# A nanobody against the tryptophan and arginine patch of RecX

A single tryptophan lies in a loop among arginine-rich helices, marking the site where this nanobody is modelled on regulatory protein RecX from a Betaproteobacteria bacterium. The structures and binding effects described here may be plausible, but all are computed and none is measured.

Target sequence: MAGRRSHPGPAQHLDAPALKQKAIRLLARRDRSRAEMEHLLAGYCDDGGTLAALLDELQARGWLSEARLAAQLVHSRRSRSSAVRIRHELARRGLEPDVIAESTAGLEETDLTAALALWRRRFGQPAADRAERERQVRFLLNRGFGHGIALKVLRLADEPDDSGSGG

Starting nanobody: QVQLQESGGGLVQPGGSLRLSCAASGFTLREYIMRWYRQAPGEEREFVAFIVPFYDSTNYADSVKGRFTISRDNGKNTLYLQMNSLKPEDTAVYFCVALLDGGESSWGQGTQVTVSS

A model of the two together, with the target as the first chain:
């Protein structure tokens, strides 16, 4: 996307109170990243300093919170996605690297548990043949889980409920 | 201490109406962004409506627009959701939410709304 700068359609610049009211309405609808807010408001204010100061105020007030947005996304995506995929989504939404790191800390260590839960919900039964096994692996890979995690899920799925006794 | 307590849920027939209340304590409700959310069994929480501080500007999810009205009574420090023309699809637990200082959200315990014949 080199050289592309998105603007809303024809902009009517807003004075500071009107700009603040618009920003509050956007945040009231859902949590948003600072980058998204800058993008959505860029066409209504030609003074970057004024826009930055407004967003600082809304962040101090807690109405703009990247930490809260990140927590919501991690929570809602974890049942369907690996840590790597969630981190990429947070980055694509423009969240600050420190926020991404903090909100996803330790998530990789639970990838196996998340992949098992997803597998149980989607399939629930060990693969009956090689073709089905390959399909189950591919499904987990498409959710961003590594090949090692996917194979481990399928191995655990083949074990009896008393997984330590099969020796 | 901040608390939100919903009430007014219940069983209603399709086409009926209910008014949900959310009593707030520990903060002045009119000074904060307030939202209603709902969660149907097995679903993620869904935005329903918001009201912003001071000017009572509101907005609604498309699925409820024209049927639901969010409002507040600043004298009683209470948020309302008037729900008209209820449909089975509106069956859910409804939550009142406040966006507090410091990025904190406060949630009520929820009130069940069931729409069935």
């Amino acid at each position: 996307m080199a050289g592309r700068r998105s603007h809303p359609g024809p902009a009517q610049h807003l004075d500071a109170p009107a700009l603040k009211q618009k920003a509050i309405r956007l945040l009231a609808r859902r949590d948003r990243s600072r980058a998204e807010m800058e993008h959505l408001l860029a066409g209504y204010c030609d003074d970057g300093g004024t826009l930055a100061a407004l967003l600082d105020e809304l962040q101090a007030r807690g109405w703009l919170s990247e930490a809260r947005l990140a927590a919501q996304l991690v929570h809602s995506r974890r049942s369907r996605s690996s840590a790597v995929r969630i981190r990429h989504e947070l980055a694509r939404r423009g969240l600050e690297p420190d926020v991404i790191a903090e909100s996803t800390a330790g998530l990789e260590e639970t990838d196996l548990t998340a992949a098992l839960a997803l597998w149980r919900r989607r399939f629930g039964q060990p693969a009956a043949d090689r073709a089905e096994r390959e399909r189950q692996v591919r499904f987990l890979l498409n959710r961003g889980f590594g090949h090692g995690i996917a194979l481990k899920v399928l191995r655990l799925a083949d074990e009896p409920d008393d997984s330590g006794s099969g020796g | 201490q901040v608390q939100l307590q919903e009430s007014g849920g219940g069983l209603v027939q399709p086409g009926g109406s209910l008014r949900l209340s959310c009593a707030a304590s520990g903060f002045t409700l009119r000074e904060y962004i307030m939202r209603w959310y709902r969660q149907a069994p097995g679903e993620e929480r869904e935005f329903v409506a918001f009201i912003v501080p001071f000017y009572d500007s509101t907005n609604y999810a498309d699925s409820v627009k024209g049927r639901f009205t969010i409002s507040r009574d600043n004298g009683k420090n209470t948020l309302y959701l008037q729900m008209n023309s209820l449909k089975p699809e509106d069956t859910a637990v409804y939550f009142c939410v406040a966006l507090l200082d410091g990025g904190e959200s406060s949630w009520g315990q929820g009130t069940q709304v069931t729409v069935s014949s």

Numbering runs sequentially along each chain, without an antibody scheme. The tryptophan is the target's Trp63. Beside it, a target helix presents Ile24, Leu27 and Ala28 together with Arg25 and Arg29, while Arg61 and Arg68 flank its loop. Every substitution is in the nanobody, and each mutant is made from, and compared with, the best design so far.

## CDR2 against the helix

We begin with p.Val52Thr, at a valine that rests against the target's Ile24 and Arg25. The mutant is predicted to bind better and becomes the best design so far. Threonine keeps both contacts, and a backbone hydrogen bond appears between the nanobody's Gly102 and the target's Arg61. With valine's shape and an added hydroxyl, threonine may better suit a partly polar spot.

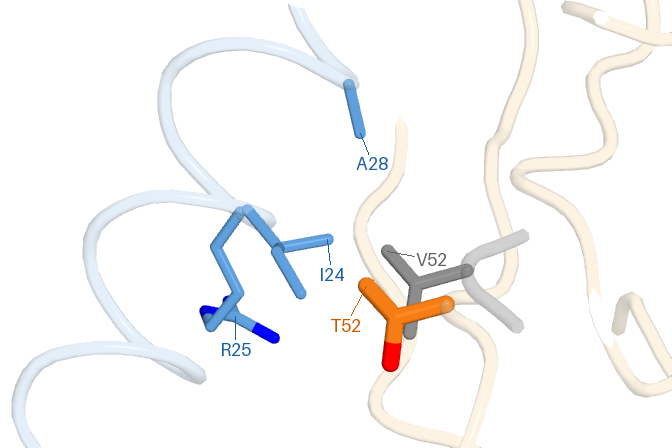
The p.Val52Thr substitution beside target Ile24, Arg25 and Ala28, with the old side chain gray, the new one orange and target residues blue. Dashes in these pictures mark polar contacts in a single prediction; the text goes by what most predictions agree on, which may be fewer bonds.

## CDR3 along the tryptophan loop

In CDR3, p.Leu99Trp replaces a leucine that leans on the target's Trp63 and hydrogen-bonds to it through the backbone. This mutant scores far below the best design so far and is dropped. It cannot be placed reliably on the target, perhaps because the indole needs more room than the leucine leaves.

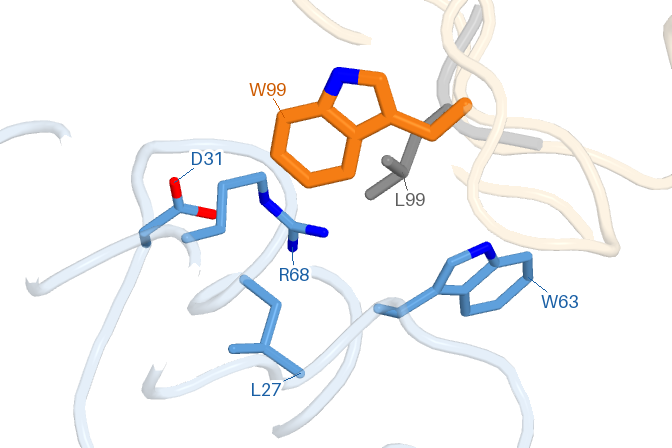
The p.Leu99Trp mutant laid onto the earlier pose, with target Leu27, Asp31, Trp63 and Arg68.

The next mutant combines p.Leu100Gly and p.Asp101Glu. The leucine only grazes the target's Arg61 and Trp63, while the aspartate forms a salt bridge with Arg61. Together the substitutions are expected to help, and both are carried forward. Gly100 brushes target Arg61, Gly62 and Trp63. Glu101 makes a backbone-to-backbone hydrogen bond with Arg61 in place of the salt bridge, and Gly102 loses its own bond to that residue. A more flexible loop may settle better here, though neither substitution can be credited alone.

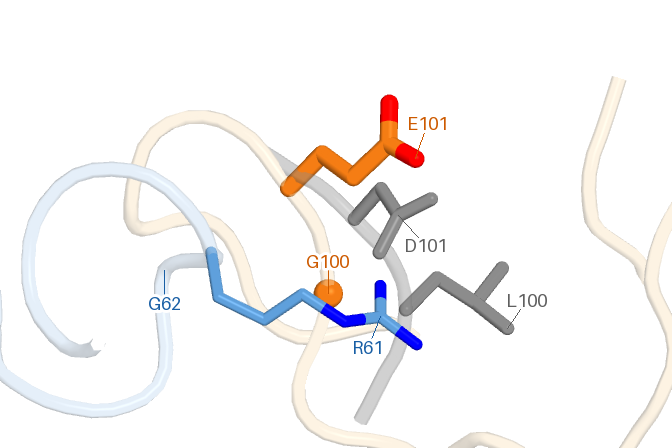
The p.Leu100Gly and p.Asp101Glu substitutions near target Arg61 and Gly62.

## The interface margins in CDR2 and CDR3

With p.Thr58Ser, a methyl group comes off a CDR2 residue whose backbone hydrogen-bonds to the target's Arg25. The mutant outperforms its parent in silico, so the serine stays. Ser58 has lost that bond and only skims Arg25, which leaves the gain unexplained by the contacts.

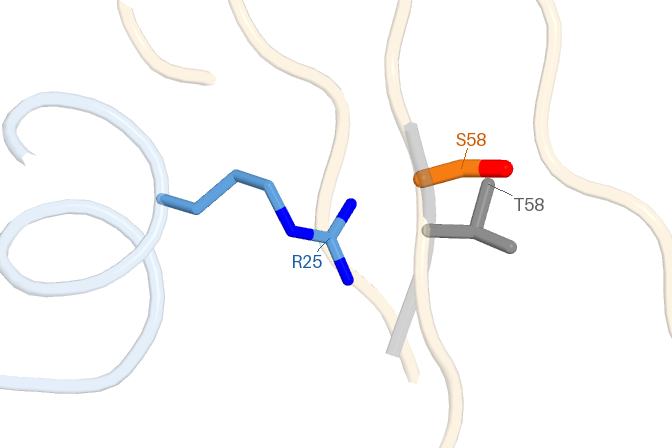
The p.Thr58Ser substitution next to target Arg25.

Back in CDR3, p.Gly100Ser adds a side chain where glycine lightly meets target Arg61, Gly62 and Trp63. Binding is predicted to be worse, and glycine is retained. Serine makes only glancing contact with Arg61, Gly62 and Arg68. The loop may prefer a backbone shape that glycine adopts more easily.

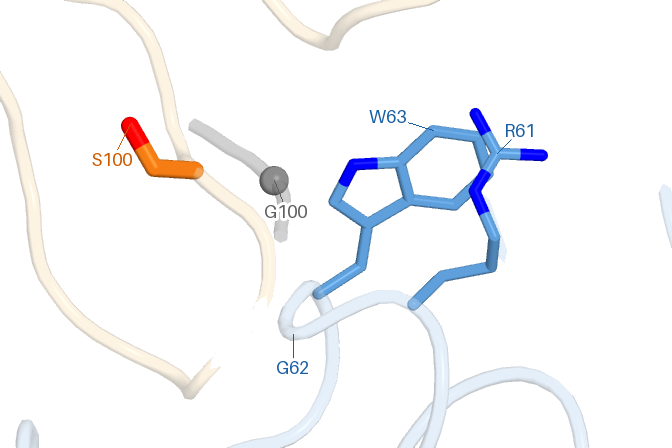
The p.Gly100Ser substitution with target Arg61, Gly62 and Trp63.

The substitution p.Asn59Thr alters a CDR2 asparagine that, by this stage, has only a faint contact with the target's Arg25. It is expected to hurt badly and is not kept. Thr59 does form a hydrogen bond to Arg25, but the nanobody's Ile33 loses contact with target Leu27. One reading is that the new bond comes with a shift that spoils nonpolar packing elsewhere.

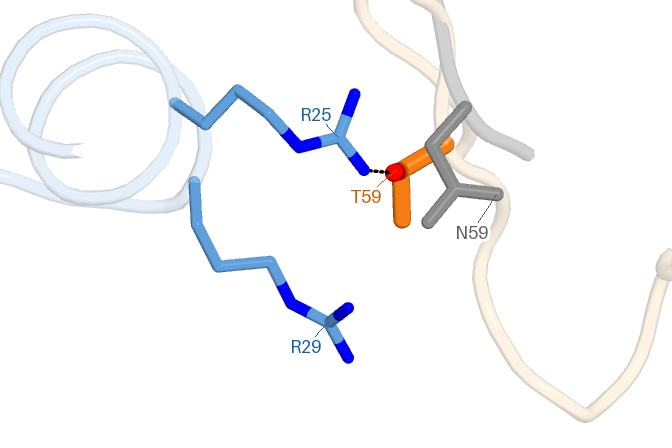
The p.Asn59Thr substitution with target Arg25 and Arg29.

## The nonpolar patch and its charged rim

Two residues change together in p.Ile33Arg and p.Phe54Thr. Ile33, in CDR1, nestles against target Ile24, Leu27, Ala28 and Trp63, and Phe54, in CDR2, also lies against Trp63. The pair underperforms severely in silico and is discarded. No dependable arrangement of the complex emerges. Putting a charge into a nonpolar patch and stripping cover from the tryptophan could each be costly, and this mutant cannot separate them.

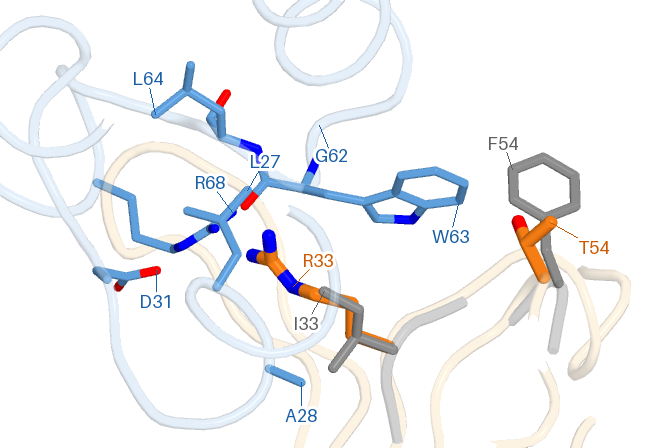
The p.Ile33Arg and p.Phe54Thr mutant laid onto the earlier pose, with target Leu27, Ala28, Asp31, Gly62, Trp63, Leu64 and Arg68.

Toward the end of CDR3, p.Ser105Arg replaces a serine that just reaches the target's Arg68. The result scores far below the best design so far, so Ser105 remains. The arginine gains a salt bridge with target Asp31 and a hydrogen bond to Gln72, but it also presses against Arg68, bringing two positive charges together. That repulsion plausibly outweighs the new bonds.

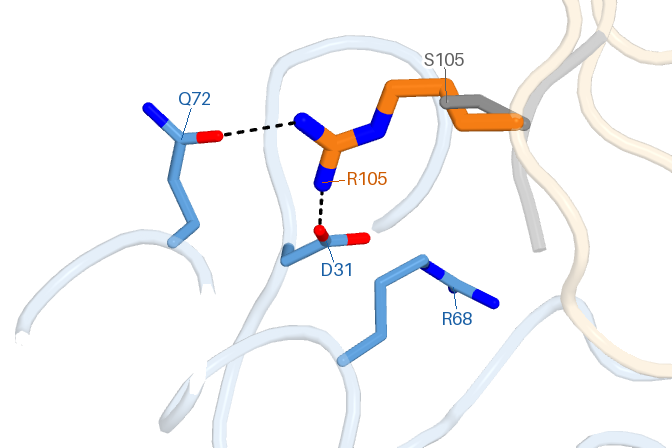
The p.Ser105Arg substitution among target Asp31, Arg68 and Gln72.

Position 52 comes up again with p.Thr52Phe, where threonine sits against target Ile24 and Arg25. This mutant is predicted to bind much worse and is set aside. Its placement on the target is uncertain. Since valine and threonine both fit, the ring is probably too large for the space against the helix.

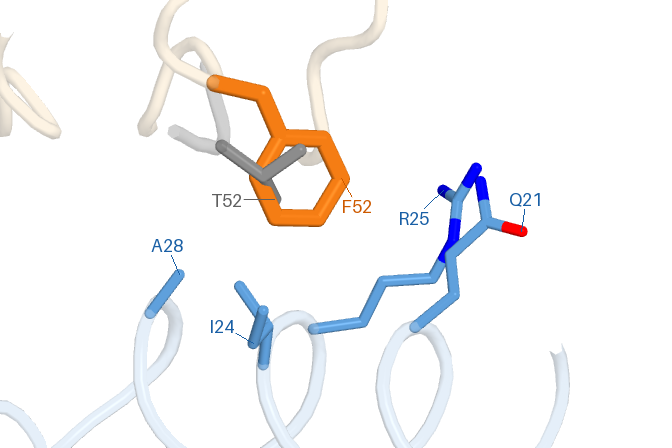
The p.Thr52Phe substitution with target Gln21, Ile24, Arg25 and Ala28.

Next, p.Phe54Leu exchanges the aromatic ring lying on the target's Trp63 for an aliphatic side chain. It scores above its parent and becomes the best design so far. Leucine preserves the Trp63 contact. The position apparently needs no aromatic partner for the indole, and a smaller nonpolar group may fit more comfortably.

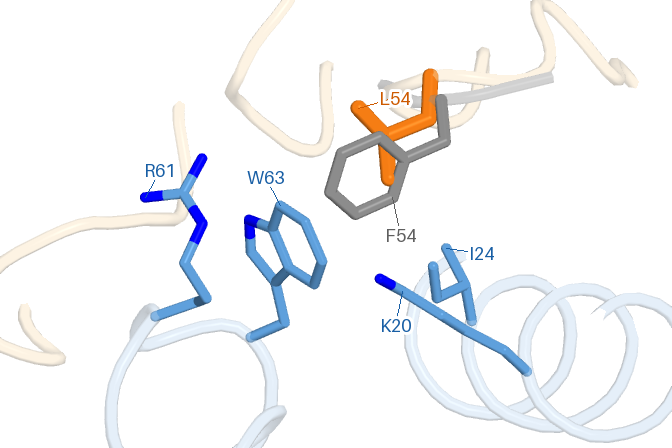
The p.Phe54Leu substitution with target Lys20, Ile24, Arg61 and Trp63.

Another double mutant joins p.Phe50Gln with p.Ser105Trp. Phe50, in CDR2, spreads across target Arg25, Ala28 and Arg29, whereas Ser105 is at the fringe of Arg68. The combination is expected to hurt greatly, and neither substitution is kept. The complex has no trustworthy pose. Losing the flat ring, adding bulk near Arg68, or both could be responsible.

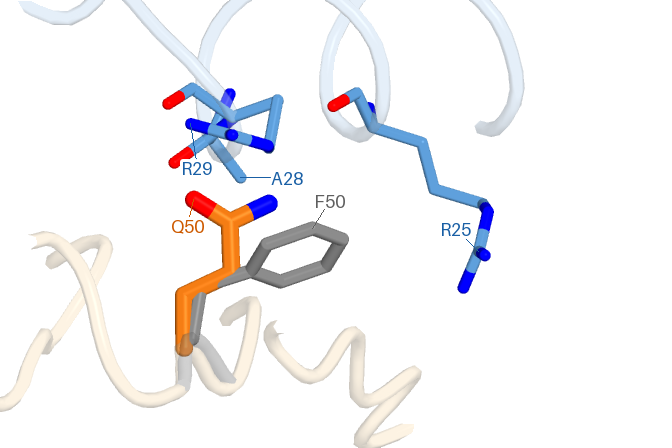
The p.Phe50Gln substitution near target Arg25, Ala28 and Arg29, with the mutant laid onto the earlier pose.

In p.Leu54Asp, a carboxylate takes the place of the leucine against the target's Trp63. The mutant underperforms by a wide margin in silico, and leucine stays. Asp54 finds no stable partner. The nanobody also loses the backbone hydrogen bond from its Glu31 to Trp63, the contact of Ile33 with Leu27, and that of Tyr55 with Ile24. Although the site is basic overall, this position seems to need a nonpolar group, and removing it appears to loosen the neighbors too.

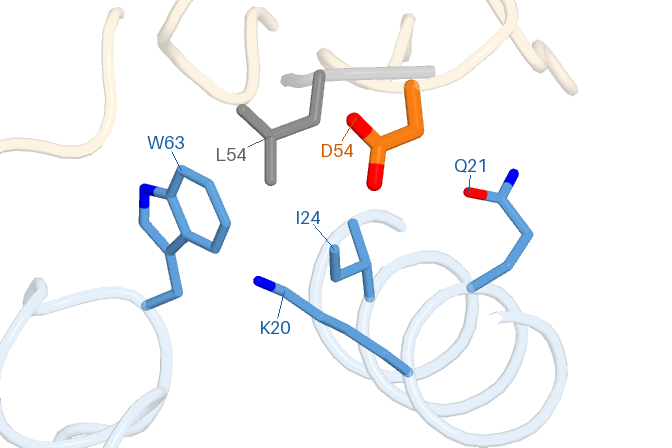
The p.Leu54Asp substitution with target Lys20, Gln21, Ile24 and Trp63.

## CDR3 beside Arg68

The substitutions p.Leu99Met and p.Gly103Ser arrive together. Leu99 now lies against the target's Arg68, and the Gly103 backbone hydrogen-bonds to target Ser65 and Arg68. Predicted binding is far worse, so both original residues remain. Methionine keeps the Arg68 contact, but Ser103 loses both bonds and merely brushes Ser65, Ala67 and Arg68. The nanobody's Ser58 gains a backbone hydrogen bond to target Arg25. The lost bonds make position 103 the likelier cause, although the methionine is not tested alone.

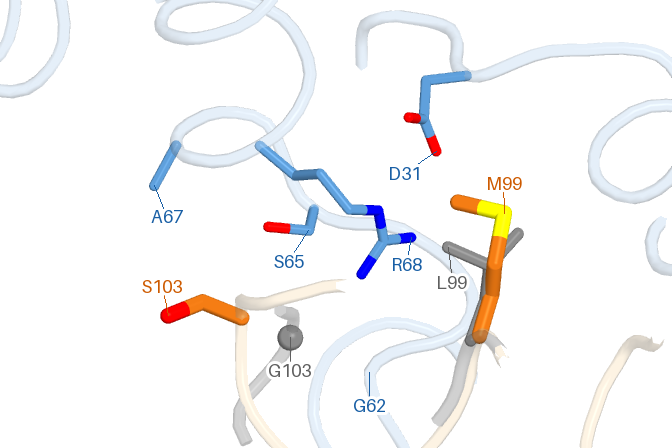
The p.Gly103Ser and p.Leu99Met substitutions with target Asp31, Gly62, Ser65, Ala67 and Arg68.

## Around Ala28

The substitution p.Phe50Val shrinks the side chain that spans target Arg25, Ala28 and Arg29. It scores below the best design so far and is not carried forward. Valine reaches only Ala28. Arginine offers a long stem and a flat guanidinium group for a ring to lie against, and valine is presumably too short to use either.

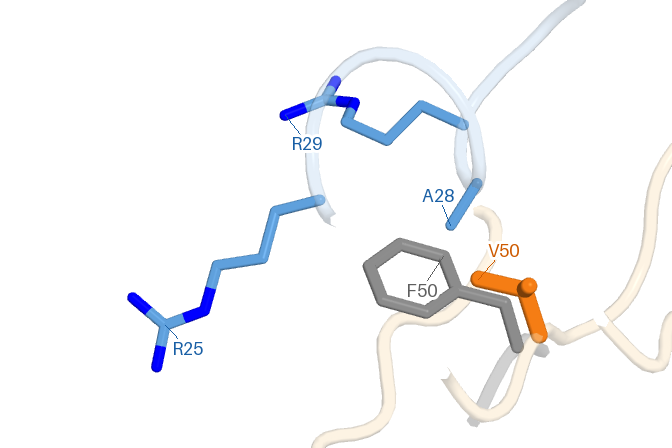
The p.Phe50Val substitution with target Arg25, Ala28 and Arg29.

With p.Ile33Val, one carbon is removed from the residue in contact with target Leu27, Ala28 and Trp63. Predicted binding is much worse, and isoleucine is retained. The mutant has no well-defined position on the target. Such a large response to a conservative substitution suggests that this spot must be filled closely, though there are no reliable contacts to confirm it.

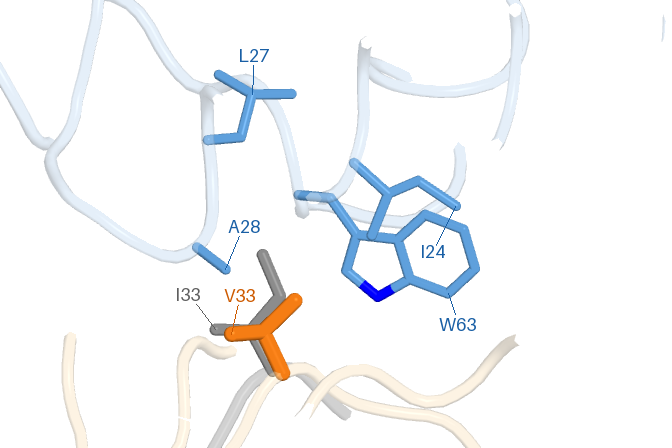
The p.Ile33Val mutant laid onto the earlier pose, with target Ile24, Leu27, Ala28 and Trp63.

## The whole interface

The best design overall carries p.Val52Thr, p.Phe54Leu, p.Thr58Ser, p.Leu100Gly and p.Asp101Glu. It is predicted to bind far better than the starting nanobody, and its modelled interface is moderately confident.

Final nanobody: QVQLQESGGGLVQPGGSLRLSCAASGFTLREYIMRWYRQAPGEEREFVAFITPLYDSSNYADSVKGRFTISRDNGKNTLYLQMNSLKPEDTAVYFCVALGEGGESSWGQGTQVTVSS

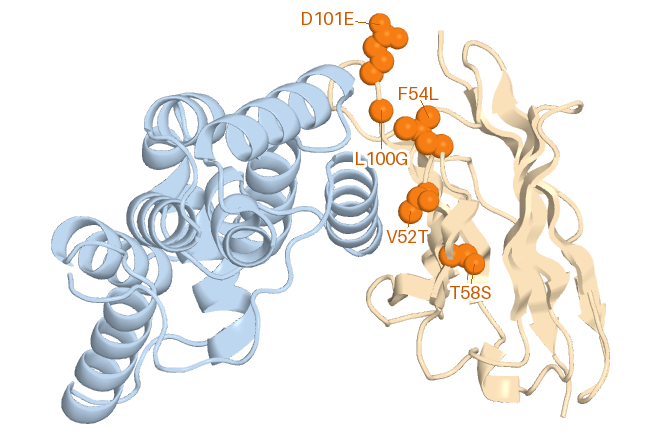
The final complex, with the target pale blue, the nanobody pale orange and side chains that differ from the start as orange spheres.

The predictions favor a closely fitted nonpolar center over the target's Ile24, Leu27, Ala28 and Trp63. On the nanobody, that means isoleucine at 33, leucine at 54, a compact threonine at 52, and phenylalanine at 50 to reach across target Arg25 and Arg29. Pro53, Tyr55 and framework Phe47 extend this packing, though none is varied here.

Polar contacts surround that center in the model. The nanobody's Arg35 hydrogen-bonds to the backbone of target Leu27 and Ala28, its Ser57 bonds to Arg25, and its Glu31 forms a salt bridge with Arg61. CDR3 fares best with Leu99 against target Arg68 and glycines at 100 and 103, while the backbones of Glu101 and Gly103 bond to target Arg61, Ser65 and Arg68. In CDR2, serine is favored at 58 and asparagine at 59.

The predictions argue against large rings at 52 or 99, shorter side chains at 33 or 50, an acid at 54, and a positive charge at 105 beside target Arg68. They also give little reason to pursue an extra hydrogen bond or salt bridge if it disturbs the central packing or brings like charges together.